Biochemist: What is the target?

Structural biologist: A Bacillales protein containing a toxin YqcG C-terminal domain. The site spans an N-terminal loop and helix, nearby strands and parts of later helices.

Biochemist: The target sequence is: MYKRSSFRKGTRVKAESEAPKNASGKMICPTCGKDIPDSITINTKNGPVKRIGYDLDHYPDTWAERVVSMKTGEVKPTRKEVLDEYNARLRVQCHECNISHKFEGIEGTYKGEIKE

The starting binder, a nanobody numbered sequentially along its chain, is: QVQLQESGGGLVQPGGSLRLSCSASGSFSRIKSMGWYRQALGKQRELVANIDSDGDIEYIDSVKGRFTISRDNAKNMVYLQMNSLKPEDTAVYFCNAEKQIGGSPFDFEEYWGQGTQVTVSS

Predicted starting complex, target first:
């Protein structure tokens, strides 16, 4: 029911459009302030491959917190309602910040506009 | 490596229709989604429509009810039927594909076609 899934294309596009940008138009990580590269390399069981340069971060409430809220409610959500919540209120974040978990629920070091 | 080839663009009058096609060739196992973006002169490229391997379909609001995306998995084709075309639909239309490369939602590669021009002129 609450398993993580791929994000919808519209969700990624919205998060990209809302991401802070530097003067050159490149996305900036809102939590560390560094430029987000177009791609990064990850190691897979079949060797290194390139992937998209950012992750999406559930913010300000983490996905774990949202799952708890949904499970403890009086009315259990449908799978569609879970996916709608999964695709709600996301920000672009660099991979390093996302996997570190240092900034869960935290605005971070960049003070530019972040839309909800 | 996935290679994408668009076709079906052209000049059409307002209210007219076009059908864009995109063929995928090469190493296309595990294609998670295919879709269409467009870029008008002087504007950023924007999503138009997407269909994933589960059949989940997305459209931007400005094309809902006018455009229909469909996929033929046997032929590795994706189509965009564009009806009731307006001058604001004028753009270069790009086919896009995502190939899943790992278990994370972000573990994918993107592939792009070279684009096909759609011009809607009164």
């Amino acid at each position: 029911m609450y398993k993580r899934s791929s994000f919808r294309k519209g969700t990624r596009v919205k998060a990209e459009s809302e991401a802070p940008k530097n003067a050159s138009g490149k996305m900036i990580c809102p939590t560390c302030g560094k430029d987000i590269p177009d791609s990064i390399t990850i190691n897979t069981k079949n060797g290194p491959v390139k992937r998209i340069g950012y992750d999406l971060d559930h913010y300000p409430d983490t996905w774990a917190e949202r799952v708890v809220s949904m499970k403890t409610g009086e009315v259990k959500p449908t799978r569609k309602e879970v996916l709608d919540e999964y695709n709600a209120r996301l920000r672009v974040q660099c991979h390093e910040c996302n996997i570190s978990h240092k900034f869960e629920g935290i605005e971070g070091t960049y003070k530019g506009e972040i839309k909800e | 490596q996935v290679q994408l080839q668009e076709s079906g663009g052209g000049l059409v009058q307002p209210g007219g229709s076009l059908r864009l096609s995109c063929s995928a060739s090469g190493s296309f196992s595990r294609i998670k989604s295919m879709g269409w973006y467009r870029q008008a002169l002087g504007k950023q490229r924007e999503l138009v429509a997407n269909i994933d391997s589960d059949g989940d379909i997305e459209y931007i609001d400005s094309v809902k009810g006018r455009f229909t995306i469909s996929r033929d998995n046997a032929k590795n084709m994706v189509y965009l039927q564009m009806n009731s075309l307006k001058p604001e639909d004028t753009a270069v239309y790009f086919c896009n594909a995502e190939k899943q490369i790992g278990g994370s939602p972000f573990d994918f590669e993107e592939y792009w076609g070279q684009g096909t021009q759609v011009t809607v002129s009164s």

Structural biologist: None of these binders has been made or tested; all structures and binding effects are predictions. Each candidate is compared with the baseline, the best design so far.

Biochemist: Does Asp107→Arg, in the binder's CDR3, leave binding better or worse?

Structural biologist: Worse, by prediction. It reverses a charge, but neither the start nor this candidate docks convincingly, so contacts cannot say why.

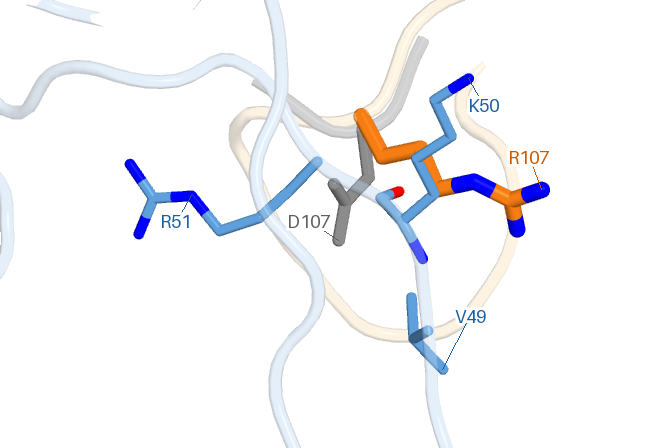
Asp107→Arg near target Val49, Lys50 and Arg51, old binder overlaid on the new pose, with the old side chain gray, the new orange and target residues blue. Each close-up shows one of several predicted models, with close polar atoms joined by dashes; the text follows the consensus of the predictions, so the two can differ.

Biochemist: Does Glu98→Thr, also in CDR3, sacrifice binding strength?

Structural biologist: Yes, predicted strength falls. Threonine is shorter and uncharged, and the binder's placement remains uncertain.

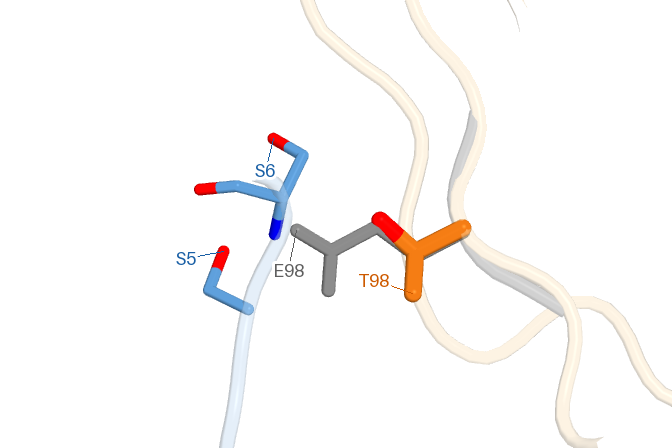
Glu98→Thr near target Ser5 and Ser6, old binder overlaid on the new pose.

Biochemist: Would Glu109→Asp in CDR3 improve the binder?

Structural biologist: Probably not; the prediction is worse. The acid shortens by one carbon, with no reliable pose to interpret.

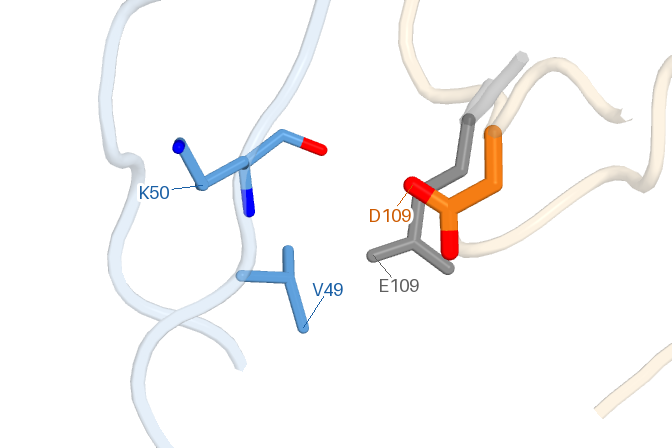
Glu109→Asp near target Val49 and Lys50.

Biochemist: Hypothetically, would Asn50→Arg in CDR2 with Phe106→Leu in CDR3 help or hurt?

Structural biologist: They are predicted to hurt. Docking stays unresolved, and neither mutation can be blamed individually.

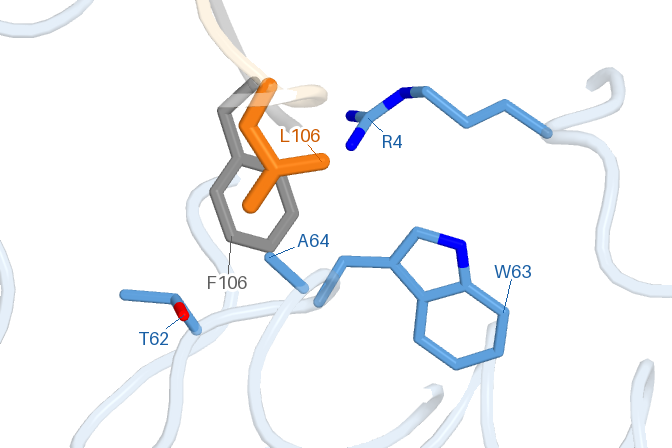
Phe106→Leu near target Arg4, Thr62, Trp63 and Ala64, old binder overlaid on the new pose.

Biochemist: Is the Phe106→Asn candidate better, worse or the same?

Structural biologist: Better, as modelled, and it becomes the baseline. A credible pose emerges: Asn106 rests against target Asp55, hydrogen-bonds to the backbone of target Leu56, and bonds through its own backbone to target Arg51. A small amide probably suits this strand's polar groups better than a greasy ring.

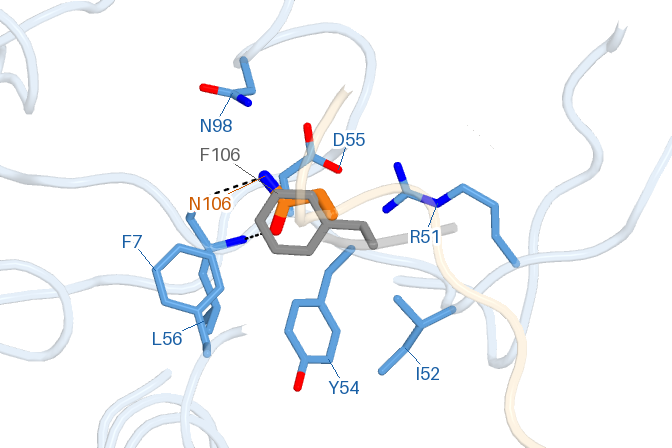
Phe106→Asn among target Phe7, Arg51, Asp55, Leu56 and Asn98.

Biochemist: Is Ile101→Leu in CDR3 likely to strengthen binding?

Structural biologist: No, it is predicted to be about neutral, so isoleucine stays. Leucine gives up target Arg51 but still covers target Ile42 and Val49, a hydrophobic patch that apparently accepts either shape.

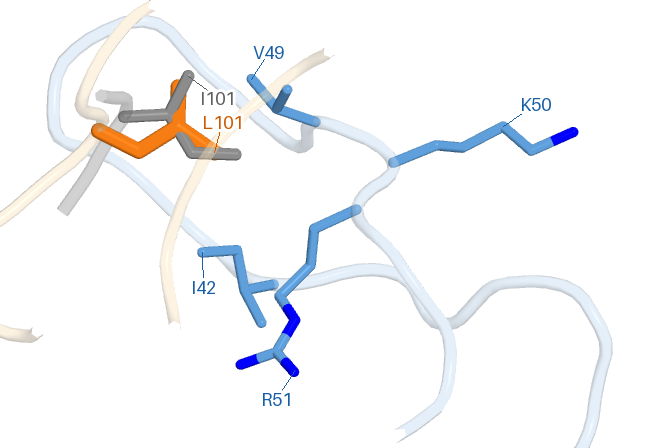
Ile101→Leu near target Ile42, Val49 and Arg51.

Biochemist: Tell me how Ser33→Asn in CDR1 compares with the baseline.

Structural biologist: It is predicted to bind better and is carried forward. Serine grazes target Lys9; asparagine grazes target Phe7. Binder Leu47 gains packing on target Val13, but binder Asp54 loses its bonds to target Ser5 and Arg79, and binder Asp56 its salt bridge to target Arg8. These shifts don't clearly explain the gain.

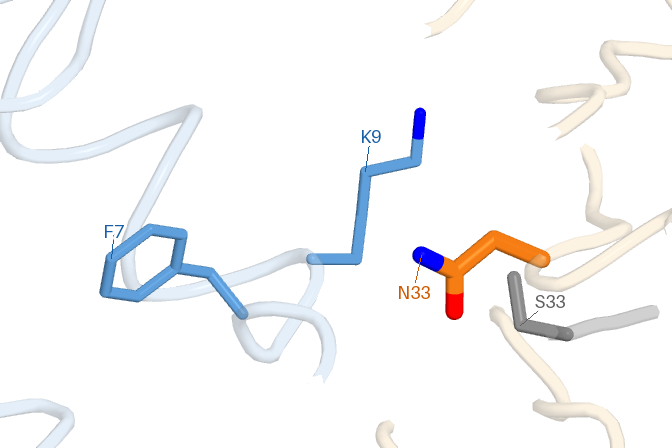
Ser33→Asn near target Phe7 and Lys9.

Biochemist: Does Asn106→Phe cost binding strength now?

Structural biologist: Yes, the predicted loss is large. The hydrogen bonds to target Arg51 and Leu56 give way to an uncertain pose, suggesting that asparagine anchors the loop.

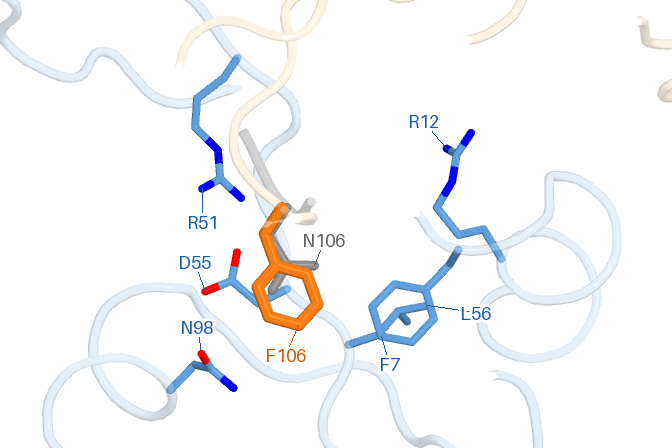
Asn106→Phe near target Phe7, Arg51, Asp55 and Leu56.

Biochemist: Would Lys32→Phe in CDR1 make the binder better?

Structural biologist: Probably not; it is modelled as worse. Lysine only brushes target Ser6, whereas the ring packs against it, and binder Asn33 gains contact with target Lys9. Extra contact doesn't pay here, perhaps because a small polar serine offers a ring little.

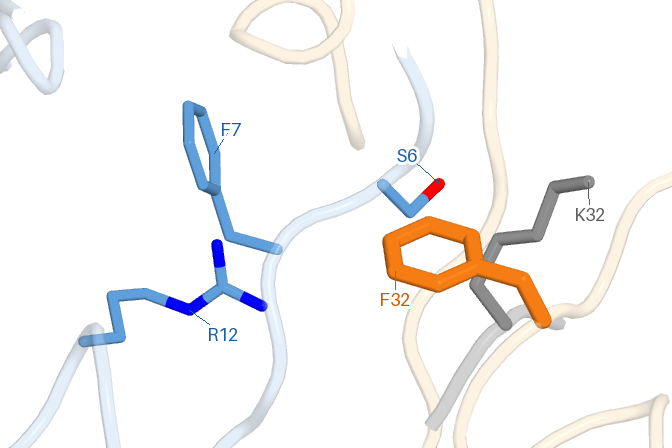
Lys32→Phe near target Ser6, Phe7 and Arg12.

Biochemist: Suppose Lys32→Phe comes with Asp54→His in CDR2: worse or better?

Structural biologist: Predicted binding is worse. The ring again lies on target Ser6, while binder position 54 makes no lasting contact as either residue. Histidine offers no rescue.

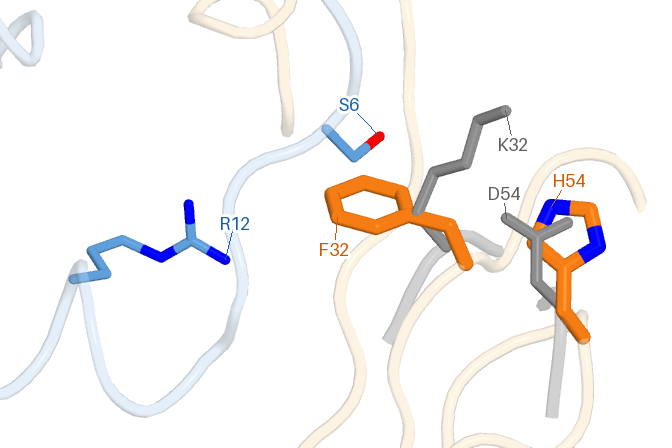
Lys32→Phe and Asp54→His, with target Ser6 and Arg12.

Biochemist: Is Asn106→Phe with Asp107→Tyr better, worse or the same?

Structural biologist: Worse, in the prediction. Phe106 packs on target Ile52, Asp55 and Leu56 without asparagine's hydrogen bonds. Tyr107 touches target Ile42 and Arg51, but aspartate's salt bridge to that arginine is gone, and some packing elsewhere lapses. Bulk seems a poor substitute for polar pairing.

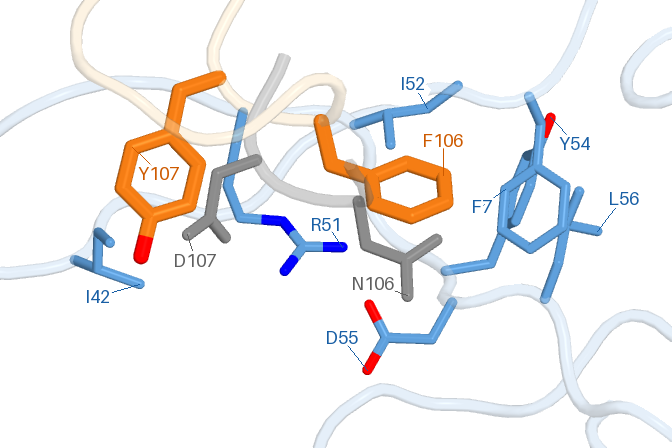
Asn106→Phe and Asp107→Tyr near target Ile42, Arg51, Ile52, Asp55 and Leu56.

Biochemist: Is Glu58→Tyr in CDR2 likely to tighten binding?

Structural biologist: No, it is expected to weaken it. Glutamate packs on target Lys9 and hydrogen-bonds to the backbone of Lys9 and Gly10; tyrosine merely leans on target Gly10 and Val13. Binder Asn96 also loses its bond to that lysine, and new packing elsewhere doesn't compensate. An acid probably suits the exposed backbone amides at this helix's start.

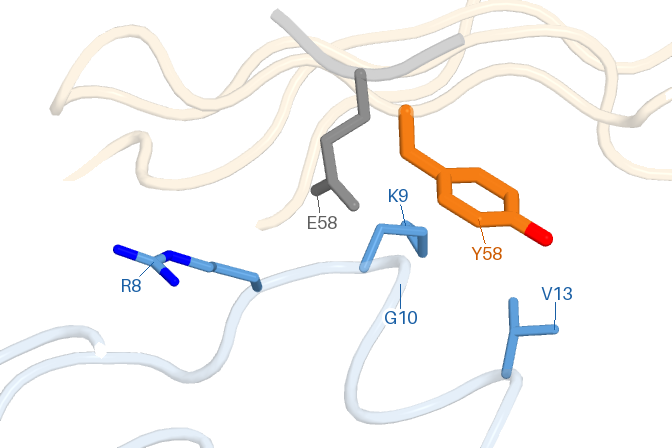
Glu58→Tyr near target Arg8, Lys9, Gly10 and Val13.

Biochemist: Does Asp107→Tyr alone leave binding better or worse?

Structural biologist: Far worse, by prediction. Tyrosine keeps contact with target Ile42 and reaches target His95, but loses the salt bridge to target Arg51, which likely matters more. The contacts don't settle why adding Asn106→Phe softens the loss.

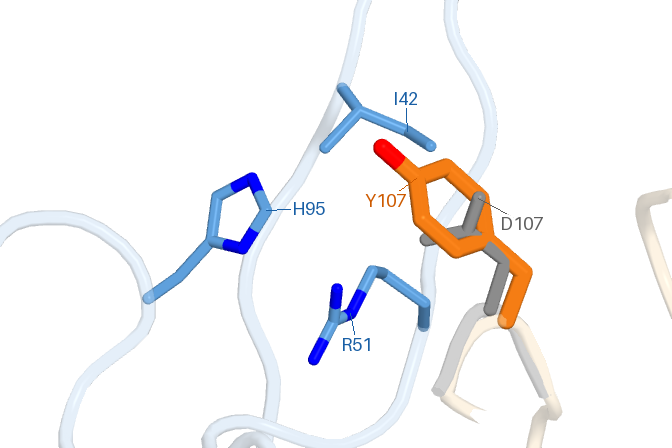
Asp107→Tyr near target Ile42, Arg51 and His95.

Biochemist: Does Glu98→Tyr give up binding strength?

Structural biologist: Yes, a great deal, as modelled. Glutamate forms salt bridges with target Lys9 and Arg12; tyrosine only packs against them, and binder Glu58 stops packing on that lysine. This basic patch appears to need a countercharge.

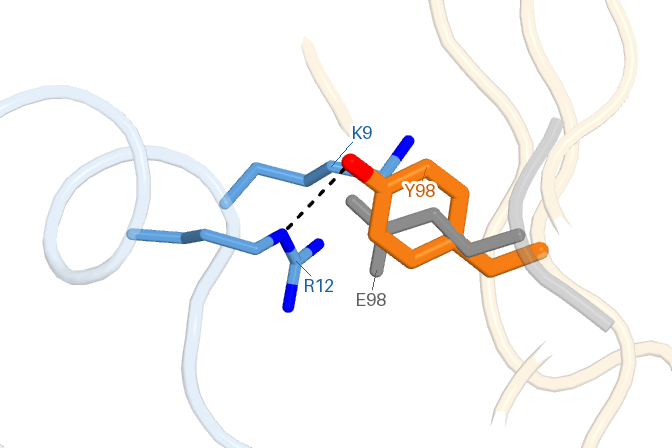
Glu98→Tyr near target Lys9 and Arg12.

Biochemist: Would Lys32→Gly with Ile101→Val improve the binder?

Structural biologist: Probably, yes; the prediction improves, and both join the baseline. Gly32, like lysine, just skims target Ser6, while Val101 keeps target Val49 and releases Arg51. Binder Asn33 now hydrogen-bonds to target Phe7's backbone, binder Asp56 regains its salt bridge to target Arg8, and binder Glu58 packs on that arginine. The Leu47 contact with target Val13 and the Glu98 bridge to target Arg12 disappear. Smaller side chains may let the loops settle, but neither mutation can take sole credit.

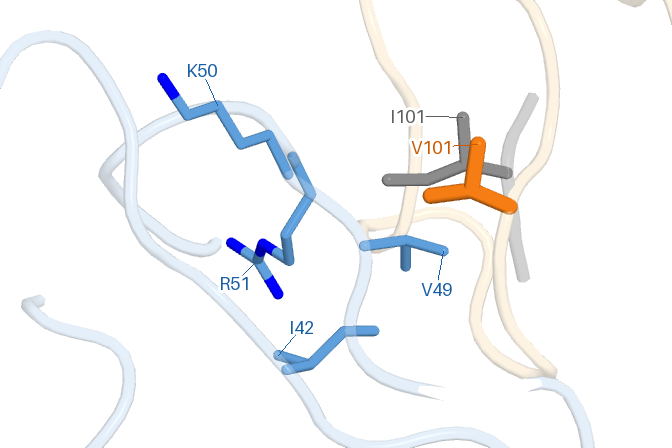
Ile101→Val near target Ile42, Val49 and Arg51.

Biochemist: Hypothetically, would Asn106→Tyr make binding worse or better?

Structural biologist: Much worse, as computed. Tyrosine keeps contact with target Asp55, adds target Phe7 and hydrogen-bonds to target Asn98, but loses the backbone bond to target Leu56. Even a polar ring seems unable to replace the compact amide.

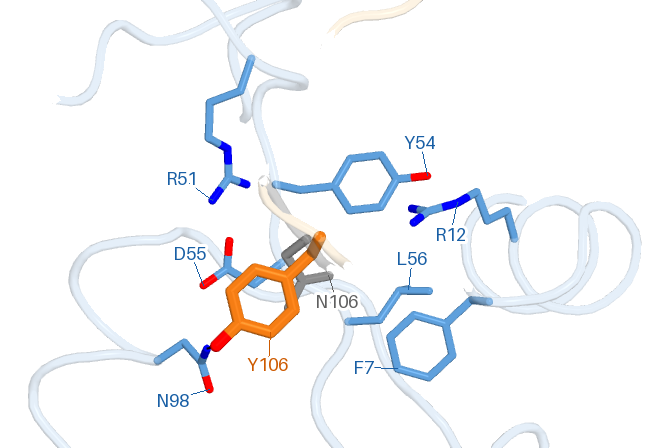
Asn106→Tyr near target Phe7, Asp55, Leu56 and Asn98.

Biochemist: Is the Asn33→Ser candidate better, worse or the same?

Structural biologist: Predicted to be worse. Serine, perhaps too short, trades the hydrogen bond to target Phe7's backbone for a glancing touch on target Lys9. Binder Tyr37 and Pro105 lose packing on Lys9 and Phe7 respectively, although binder Glu98 regains its bridge to target Arg12.

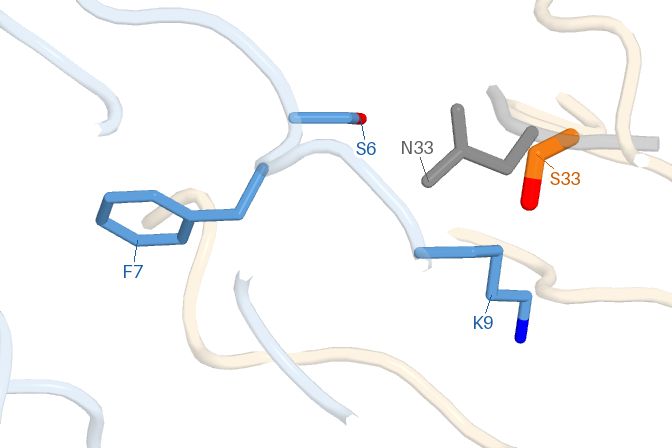
Asn33→Ser near target Ser6, Phe7 and Lys9.

Biochemist: Is Glu58→Tyr with Gln100→Asn in CDR3 likely to strengthen binding?

Structural biologist: No, predicted binding weakens. Tyr58 retains only packing on target Gly10, and Asn100 loses glutamine's faint contact with target Ser6. Binder Asp54 and Asp56 gain contacts, but binder Asn96, Glu98 and Glu110 each lose an interaction with target Lys9. That echoes Glu58→Tyr alone, though Asn100 may contribute.

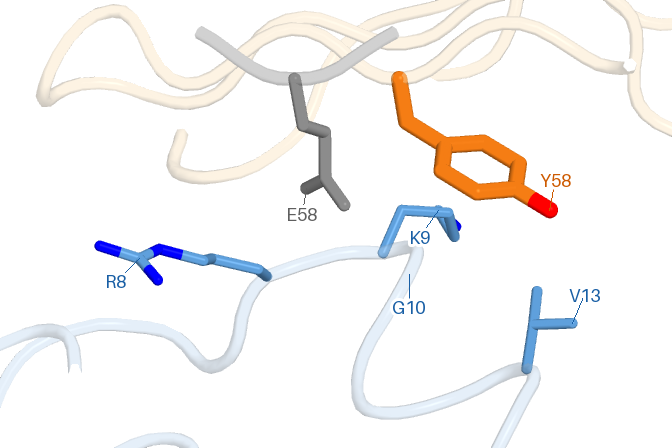
Glu58→Tyr near target Arg8, Lys9, Gly10 and Val13.

Biochemist: Which design is best overall?

Structural biologist: The one carrying Lys32→Gly, Ser33→Asn, Ile101→Val and Phe106→Asn, predicted to bind far better than the start through a well-defined interface: QVQLQESGGGLVQPGGSLRLSCSASGSFSRIGNMGWYRQALGKQRELVANIDSDGDIEYIDSVKGRFTISRDNAKNMVYLQMNSLKPEDTAVYFCNAEKQVGGSPNDFEEYWGQGTQVTVSS

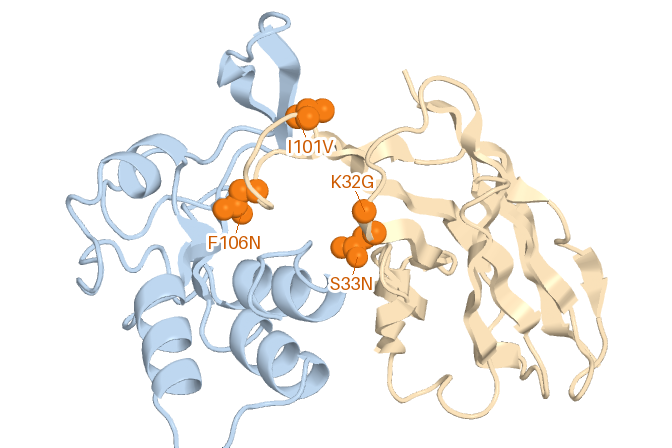
The final complex, target pale blue and binder pale orange, with side chains that differ from the start as orange spheres.

Biochemist: What does this target want from a binder?

Structural biologist: The predictions favor acids facing its basic residues: binder Asp107 for target Arg51, Asp56 for target Arg8, and Glu98 and Glu110 for target Lys9. Binder Tyr37, Leu47, Asn50 and Asn96 also surround that lysine.

They favor polar side chains that reach the target's backbone: Asn106 to Leu56, Asn33 to Phe7, and Glu58 to Lys9 and Gly10. Hydrophobic packing comes from binder Val101 on target Val49, Pro105 on the target's N-terminal loop, and Phe108 on target Arg12 and Ile52, with a backbone bond to the latter.

They favor small residues at binder positions 32 and 101, at least together, and avoiding aromatic rings at 32, 58, 98, 106 and 107, especially where a ring displaces a salt bridge or a hydrogen bond to the target's backbone.